Biochemist: Which surface of the target, a Barstar family protein from Mesorhizobium, does this minibinder cover?

Structural biologist: A strand edge, the neighbouring N-terminus and a nearby helical face. All structures and binding changes here are computed rather than measured.

Biochemist: The target sequence is: MKLAKIEELLCSTQAPHVIQLLRADDEFVHRLEAAGHSVVHLDGASMRAPSQAFVCFGAAFRFPSSVANYAGFEDWMRDLSWLNTPGAGWVVLIRNARHLLGGERSQRDTLLSSLAAIGGDWAKPVSQGEWWGRPAIPFHTLLIG

The starting binder is: DYYEFLLRLAELVLTDIERAKELADEYGYEIVGYEREPDEDETTVTITIKLKSGPNIFLLEAEFTKEEVEALQ

Structure prediction before any mutation:
């Protein structure tokens, strides 16, 4: 799938919600921003354990309170109501991804499966009867390196 | 090294899909789709792999130069 097709995917609510690129240049990232994505930048080298990942995500997404486990992390990531609504959708951009969770496969798979499930949840509109609902919004995680 | 696993997997999709499936399986993944897409001027080849882990499908994208492809032959 060429980068142009990946850009189309990122504008959709469709799976796959987690995409690993071995390399990507700054022009690709600039096109995502120009298309109206809310691109949230994270450094895989700063997230060597799950607790560090929760802190880094919390800072990047401005979580209302600290997170100690995946359940709390997922609750905040499914919400994001304290942030501006993205124009083209969310893109979680993780650079230096080879270092993410110390390169430890099991921990890495757990985080990425969580982000995939979050993307799937954002792909479903939320309605609350007489309350304002939320439309389906694109949410993808993009790993580079 | 997880990066080396991903790189090796993409290289095997270029050269030997059955070995690629074996490597993915060893790491707990199933290859459920793949594509090899050369650039129009054939200076690069793009490899795309859909990897299944439990209920989730992850996408791996790798780009190889012509020289890199020739070195694998």
């Amino acid at each position: 799938m060429k980068l142009a097709k990946i850009e189309e995917l990122l504008c959709s609510t469709q799976a796959p919600h987690v995409i690993q690129l071995l390399r990507a240049d700054d022009e690709f990232v600039h096109r995502l921003e120009a298309a109206g994505h809310s691109v949230v930048h994270l450094d895989g080298a700063s997230m060597r354990a799950p607790s560090q990942a929760f802190v880094c995500f919390g800072a990047a997404f401005r979580f209302p309170s600290s997170v100690a486990n995946y359940a709390g992390f997922e609750d905040w990531m499914r919400d994001l109501s304290w942030l501006n609504t993205p124009g083209a959708g969310w893109v979680v951009l993780i650079r230096n991804a080879r270092h993410l969770l110390g390169g430890e496969r099991s921990q890495r798979d757990t985080l990425l499966s969580s982000l995939a499930a979050i993307g799937g949840d954002w792909a479903k509109p939320v309605s609350q009867g007489e309350w304002w609902g939320r439309p389906a919004i694109p949410f993808h995680t993009l790993l580079i390196g | 090294d997880y990066y080396e696993f991903l790189l090796r997997l993409a290289e095997l999709v270029l050269t030997d899909i059955e070995r690629a499936k074996e490597l993915a399986d060893e790491y707990g993944y199933e290859i459920v789709g793949y594509e090899r897409e050369p650039d129009e001027d054939e200076t690069t080849v793009t490899i795309t792999i859909k990897l299944k882990s439990g209920p989730n499908i992850f996408l791996l994208e790798a780009e190889f130069t012509k020289e890199e492809v020739e070195a694998l032959q």

How do they meet?

Structural biologist: The binder's third strand pairs with the target's backbone at V18, Q20 and L22. Its first helix covers the target's Q20 and L22, while its Y27 and Y29 reach the target's R105 and D109.

Biochemist: Is the mutation E63P beneficial, detrimental or neutral?

Structural biologist: Predicted to be very detrimental. This third-strand position keeps its backbone hydrogen bond to the target's R23, while the binder's E37 trades a hydrogen bond to target M1 for a salt bridge with target K5. Proline may strain the strand, but the contacts hardly explain so large a loss.

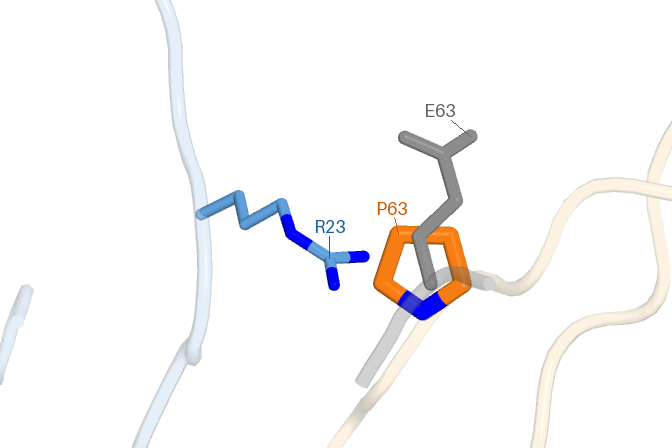
E63P beside target R23, with the old side chain gray, the new one orange and target residues blue. The close-ups each come from a single predicted structure, whose polar contacts are dashed; the discussion ignores those that don't recur across predictions.

Biochemist: Does L59K hurt binding?

Structural biologist: Yes, badly, in the prediction. The leucine lies against the target's P16 and I19, in the middle of the paired strand. With lysine, no reliable complex emerges, plausibly because that greasy patch cannot accommodate a charge.

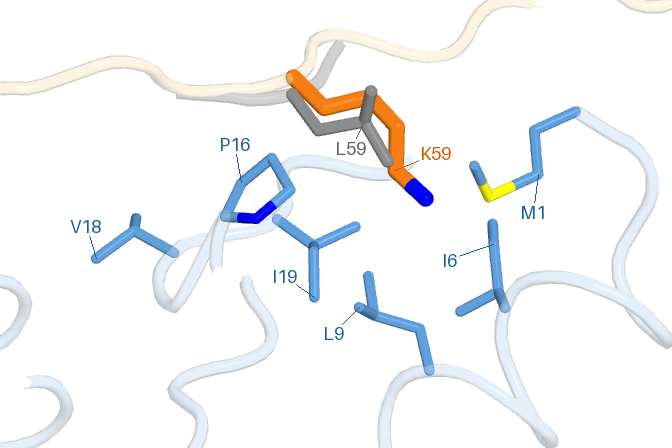
L59K overlaid on the earlier design's pose, near target I6, P16, V18 and I19.

Biochemist: Is L59E deleterious?

Structural biologist: Yes, it is predicted to be severely so. Glutamate still touches the target's P16 and pairs with Q20, but loses I19 and the backbone bond to V18. Either charge fares poorly, suggesting that this site needs a nonpolar side chain.

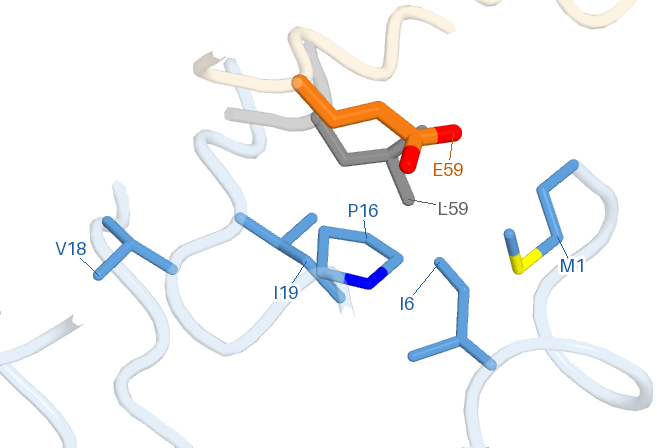
L59E with target P16, V18 and I19.

Biochemist: I'm thinking about L7K/E61D. Worth it?

Structural biologist: Probably not; binding is predicted to fall. In the first helix, leucine rests on the target's L22, which lysine only grazes. Aspartate at 61 preserves the strand pairing and adds a hydrogen bond to the target's M1 backbone. Uncovering L22 may be the cost, though the mutations aren't separated.

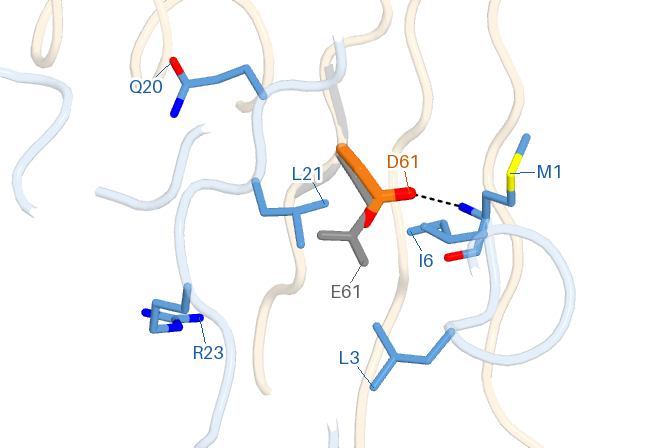
E61D among target M1, L3, I6 and L21.

Biochemist: Tighter or looser after P38S/L60F?

Structural biologist: Much looser, by prediction. The first-strand proline only brushes the target's K2, and serine makes no lasting contact. Phenylalanine meets the target's Q20 and L22 as leucine does, while the binder's E37 loses its bond to target M1. Crowding or a loosened fold is possible, but the contacts don't settle it.

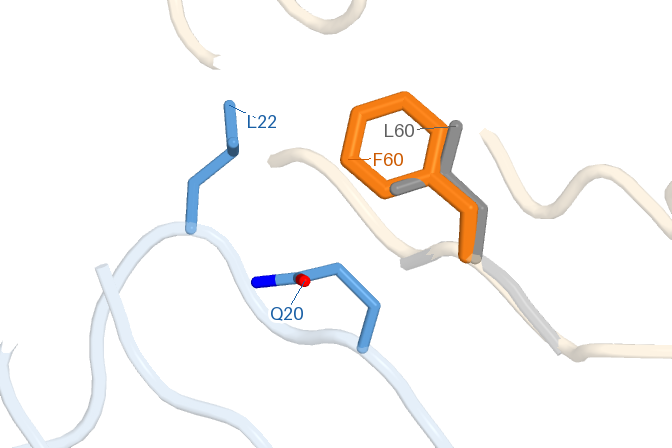
L60F against target Q20 and L22.

Biochemist: Which label fits E35V/L59W/L60K?

Structural biologist: Strongly detrimental, as modelled, with no dependable docking. E35 is marginal at the target's M1, but the leucines cover target P16 and I19 on one face of the strand and Q20 and L22 on the other. Adding bulk to one face and charge to the other probably disrupts that fit.

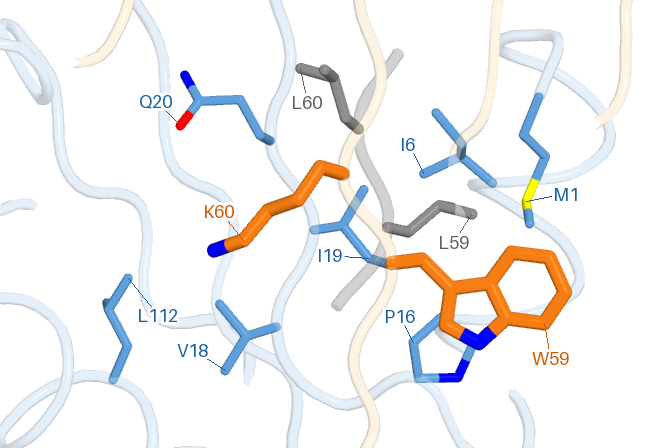
L59W and L60K near target P16, V18, I19 and Q20.

Biochemist: Does E61R/E63D hurt?

Structural biologist: No, it is predicted to help, and this becomes the working design. Arginine keeps glutamate's strand pairing and contacts with the target's I6 and L21, then reaches L3 and hydrogen-bonds to the M1 backbone. Its long stem seems suited to that nonpolar patch. D63 gives up the backbone bond to target R23, so arginine is the likelier contributor, though it isn't isolated.

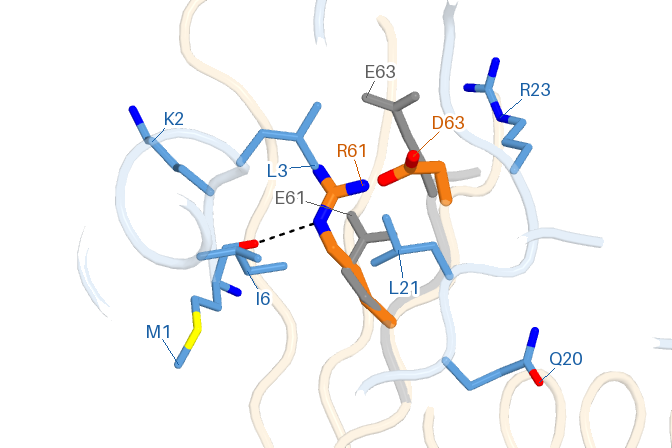
E61R and E63D with target M1, L3, I6, L21 and R23.

Biochemist: Would L6M/E35K be deleterious?

Structural biologist: Yes, a large loss is predicted. Methionine retains the first-helix leucine's contacts with the target's Q20 and L22. In the working design, E35 touches target M1 and hydrogen-bonds to its backbone; lysine does neither. It may be repelled by the target's positively charged N-terminus.

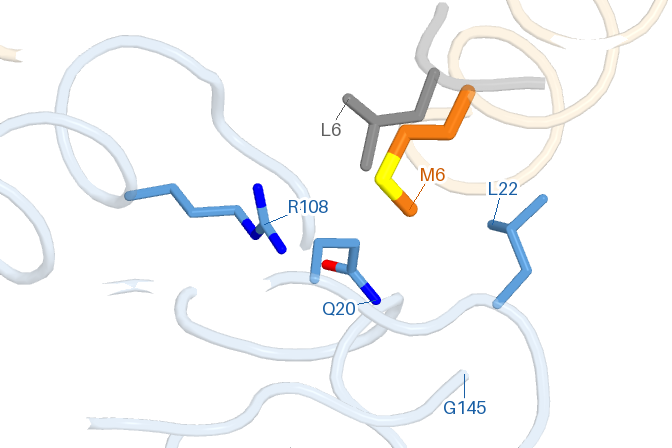
L6M beside target Q20 and L22.

Biochemist: Is Y2N/T48W/L51M worth making?

Structural biologist: Probably not; weaker binding is expected. Asparagine stays against the target's R108 but lacks tyrosine's hydrogen bond to it. In the second strand, tryptophan keeps threonine's hold on target M1 and adds I6, while position 51 has no steady contact either way. The binder's E35 loses M1 and its R61 loses I6, but I can't blame any single mutation.

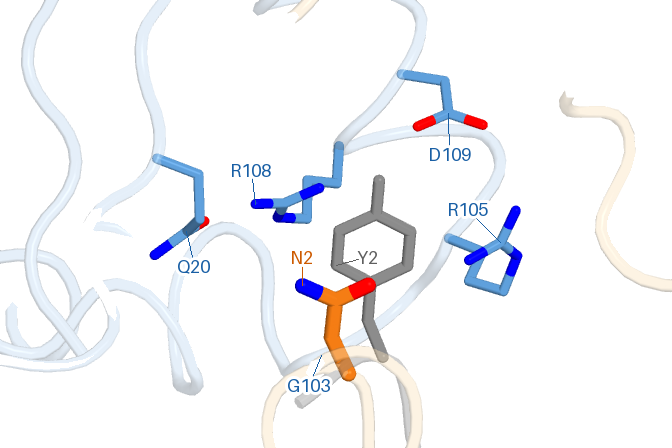
Y2N near target R105, R108 and D109.

Biochemist: Does Y27F/E35L/L59S make binding tighter or looser?

Structural biologist: Far looser, the prediction says, and the binder finds no convincing placement. Y27, in the second helix, lies against the target's R105, E35 bonds to target M1, and L59 covers target P16 and I19. Small, polar serine probably leaves that last patch bare, although the other mutations may contribute.

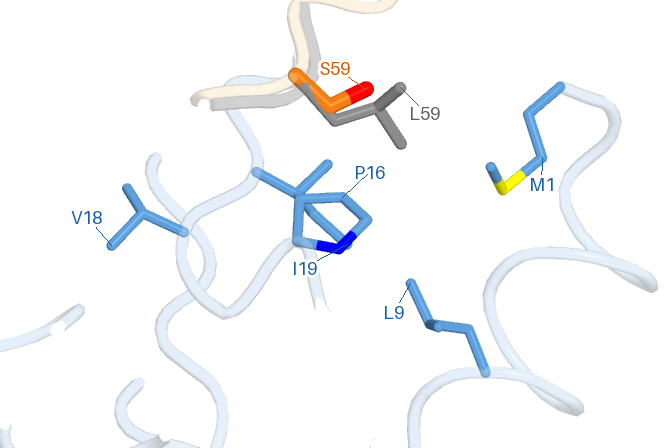
L59S with target P16, V18 and I19.

Biochemist: How would you label Y2N/S53D/N56D?

Structural biologist: Beneficial, as predicted, so the working design takes all three. N2 again touches the target's R108 without the hydrogen bond. In the loop, position 53 stays clear of the target, while D56 adds target S113 to the existing A116 contact. The binder's Y29 also settles against target R105 and D109. Extra negative charge may suit this arginine-bearing face, but the credit can't be divided.

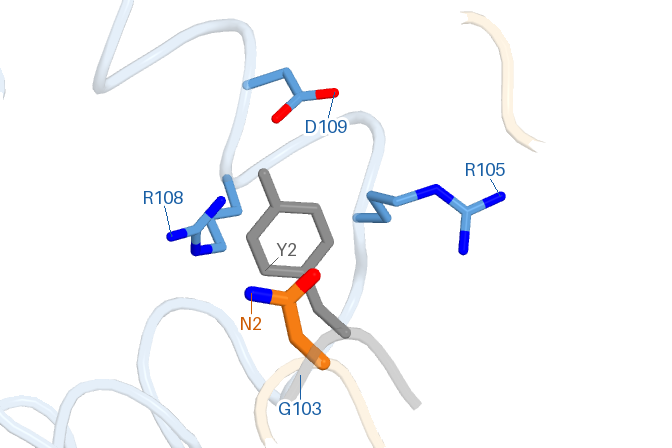
Y2N beside target G103, R105, R108 and D109.

Biochemist: Does L6M/E35F hurt binding?

Structural biologist: No, predicted binding is essentially unchanged. Methionine keeps the target's Q20 but loses L22, and phenylalanine replaces glutamate's hydrogen bond to target M1 with side-chain packing. That points to lysine as the trouble in L6M/E35K, though the backgrounds differ. We keep L6 and E35.

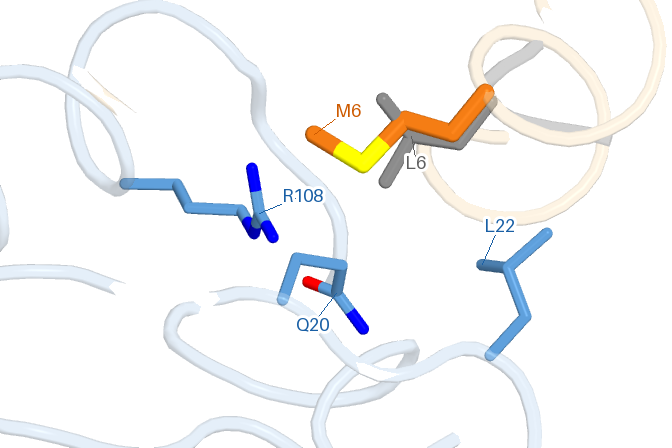
L6M with target Q20, L22 and R108.

Biochemist: Is N2D/Y29D/D56L deleterious?

Structural biologist: Yes, heavily so in the model, which gives no trustworthy complex. N2 meets the target's R108, D56 its S113 and A116, and Y29 lies over R105 while hydrogen-bonding to D109. Aspartate at 29 would remove the ring and put like charges together, a plausible cause among the three.

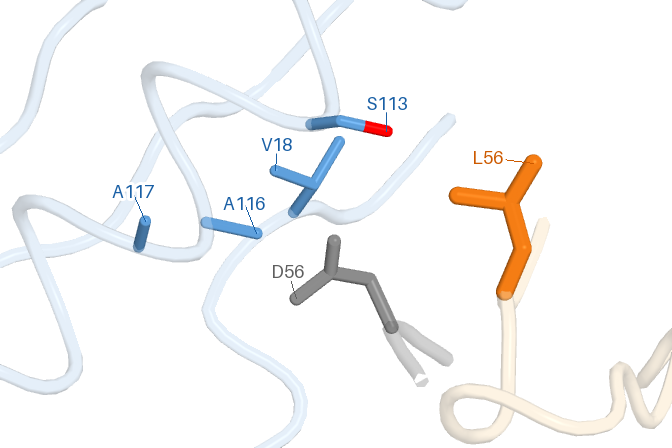
D56L overlaid on the earlier design's pose, near target S113, A116 and A117.

Biochemist: What about D1E/R61A/D63N? Worth it?

Structural biologist: Probably not; a drop in binding is predicted. E1 loses aspartate's salt bridge to the target's R98. Alanine preserves strand pairing but gives up arginine's contacts with target M1, L3, I6 and L21. N63 restores the backbone bond to target R23, which apparently doesn't compensate.

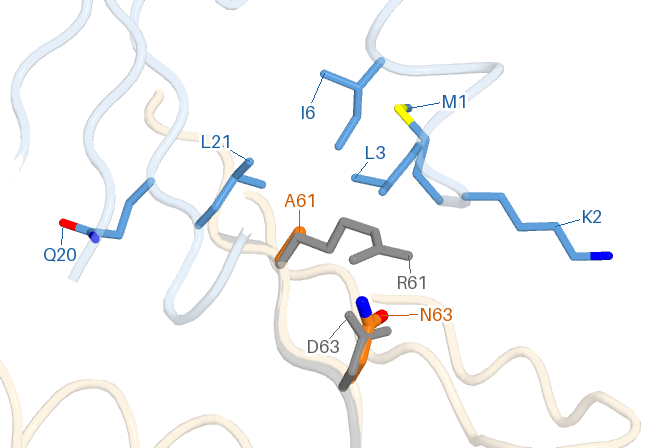
R61A and D63N with target M1, L3, I6 and L21.

Biochemist: Tighter or looser with T48W alone?

Structural biologist: Predicted tighter, and it joins the working design. Threonine has no stable target contact in this background, whereas tryptophan reaches the target's M1. Covering methionine with a broad ring seems to outweigh the contacts lost between binder D56 and target S113, and binder I57 and target P16. The loss with Y2N/T48W/L51M may therefore reflect L51M or the different background.

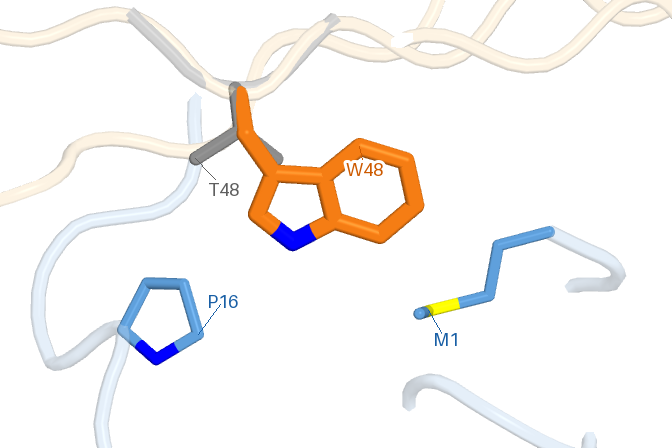
T48W near target M1 and P16.

Biochemist: Beneficial, detrimental or neutral for Y3D/I57L/R61Y?

Structural biologist: Detrimental, by prediction. The first-helix tyrosine spans the target's L22, R98 and G145; aspartate retains only R98. The binder's D1 also loses its salt bridge, and its L6 leaves target L22. L57 makes firmer contact with target P16, and Y61 keeps arginine's nonpolar contacts while hydrogen-bonding to the backbone of target K2 instead of M1. I suspect the missing ring at position 3.

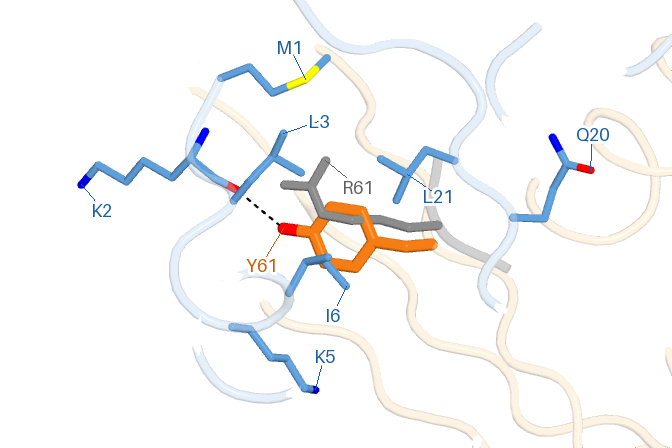
R61Y among target K2, L3, I6 and L21.

Biochemist: Does F58H hurt?

Structural biologist: No, computed binding stays about the same. Histidine occupies phenylalanine's third-strand site against the target's V18 and L112, and the binder's N2 gains a hydrogen bond to target R108. A more polar ring appears acceptable here, but the working design keeps phenylalanine.

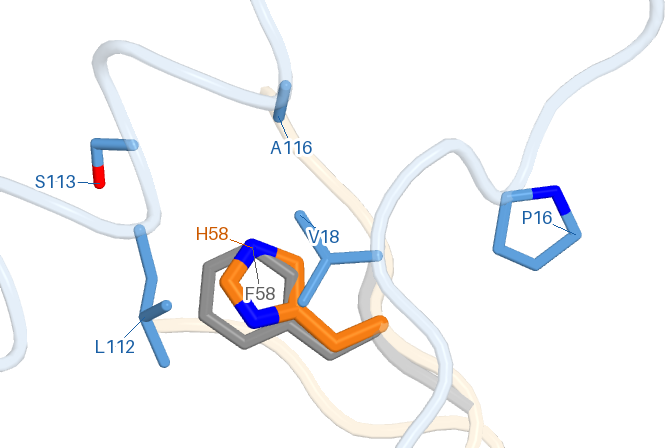
F58H against target V18 and L112.

Biochemist: Is W48L/F58L/L59W deleterious?

Structural biologist: Yes, predicted binding falls sharply. L48 shifts from the target's M1 to P16, and L58 trades target L112 for Q20. W59 stays paired but exchanges target I6 for M1, and the binder's E35 loses its hydrogen bond there. Both mutants containing W59 fare badly, hinting at excess bulk, though neither isolates it.

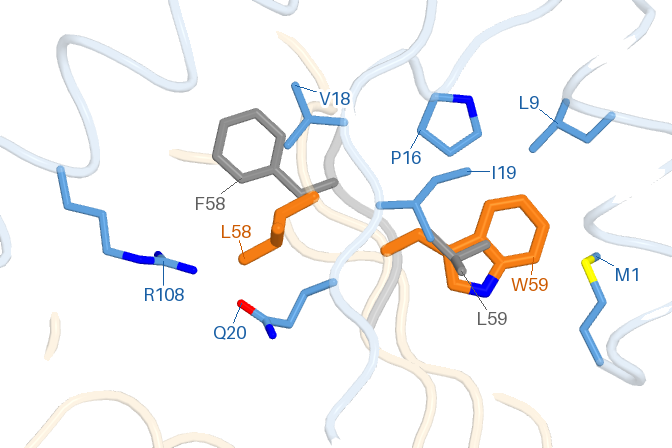
L59W and F58L with target M1, P16, V18, I19 and Q20.

Biochemist: Which design is best overall?

Structural biologist: The one carrying Y2N/T48W/S53D/N56D/E61R/E63D. It is predicted to bind far better than the start, with a confidently modelled interface.

Its sequence is: DNYEFLLRLAELVLTDIERAKELADEYGYEIVGYEREPDEDETTVTIWIKLKDGPDIFLLRADFTKEEVEALQ

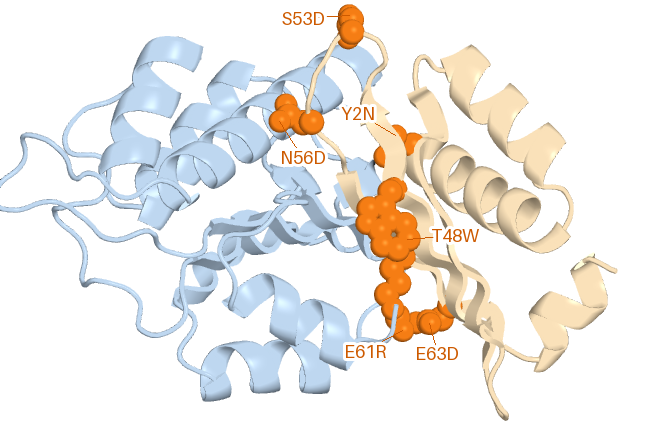
The final complex, with the target pale blue, the binder pale orange and side chains differing from the start as orange spheres.

Biochemist: So what does this target want from a binder?

Structural biologist: The predictions favor a strand paired along the target's V18 to L22. On it, they favor a ring at binder position 58, leucines at 59 and 60, and arginine at 61 reaching across the target's L3, I6 and L21. The binder's Y3, L6 and L7 cover target L22, its W48 covers target M1, and its Y29 bonds to target D109. Acidic residues at binder positions 1 and 4 complement target R98.

The clearest things to avoid are charge at 59 and proline at 63. With less certainty, since these come from combined mutations, the predictions also disfavor serine or tryptophan at 59, phenylalanine or lysine at 60, lysine at 7 or 35, alanine at 61, and aspartate in place of Y3 or Y29.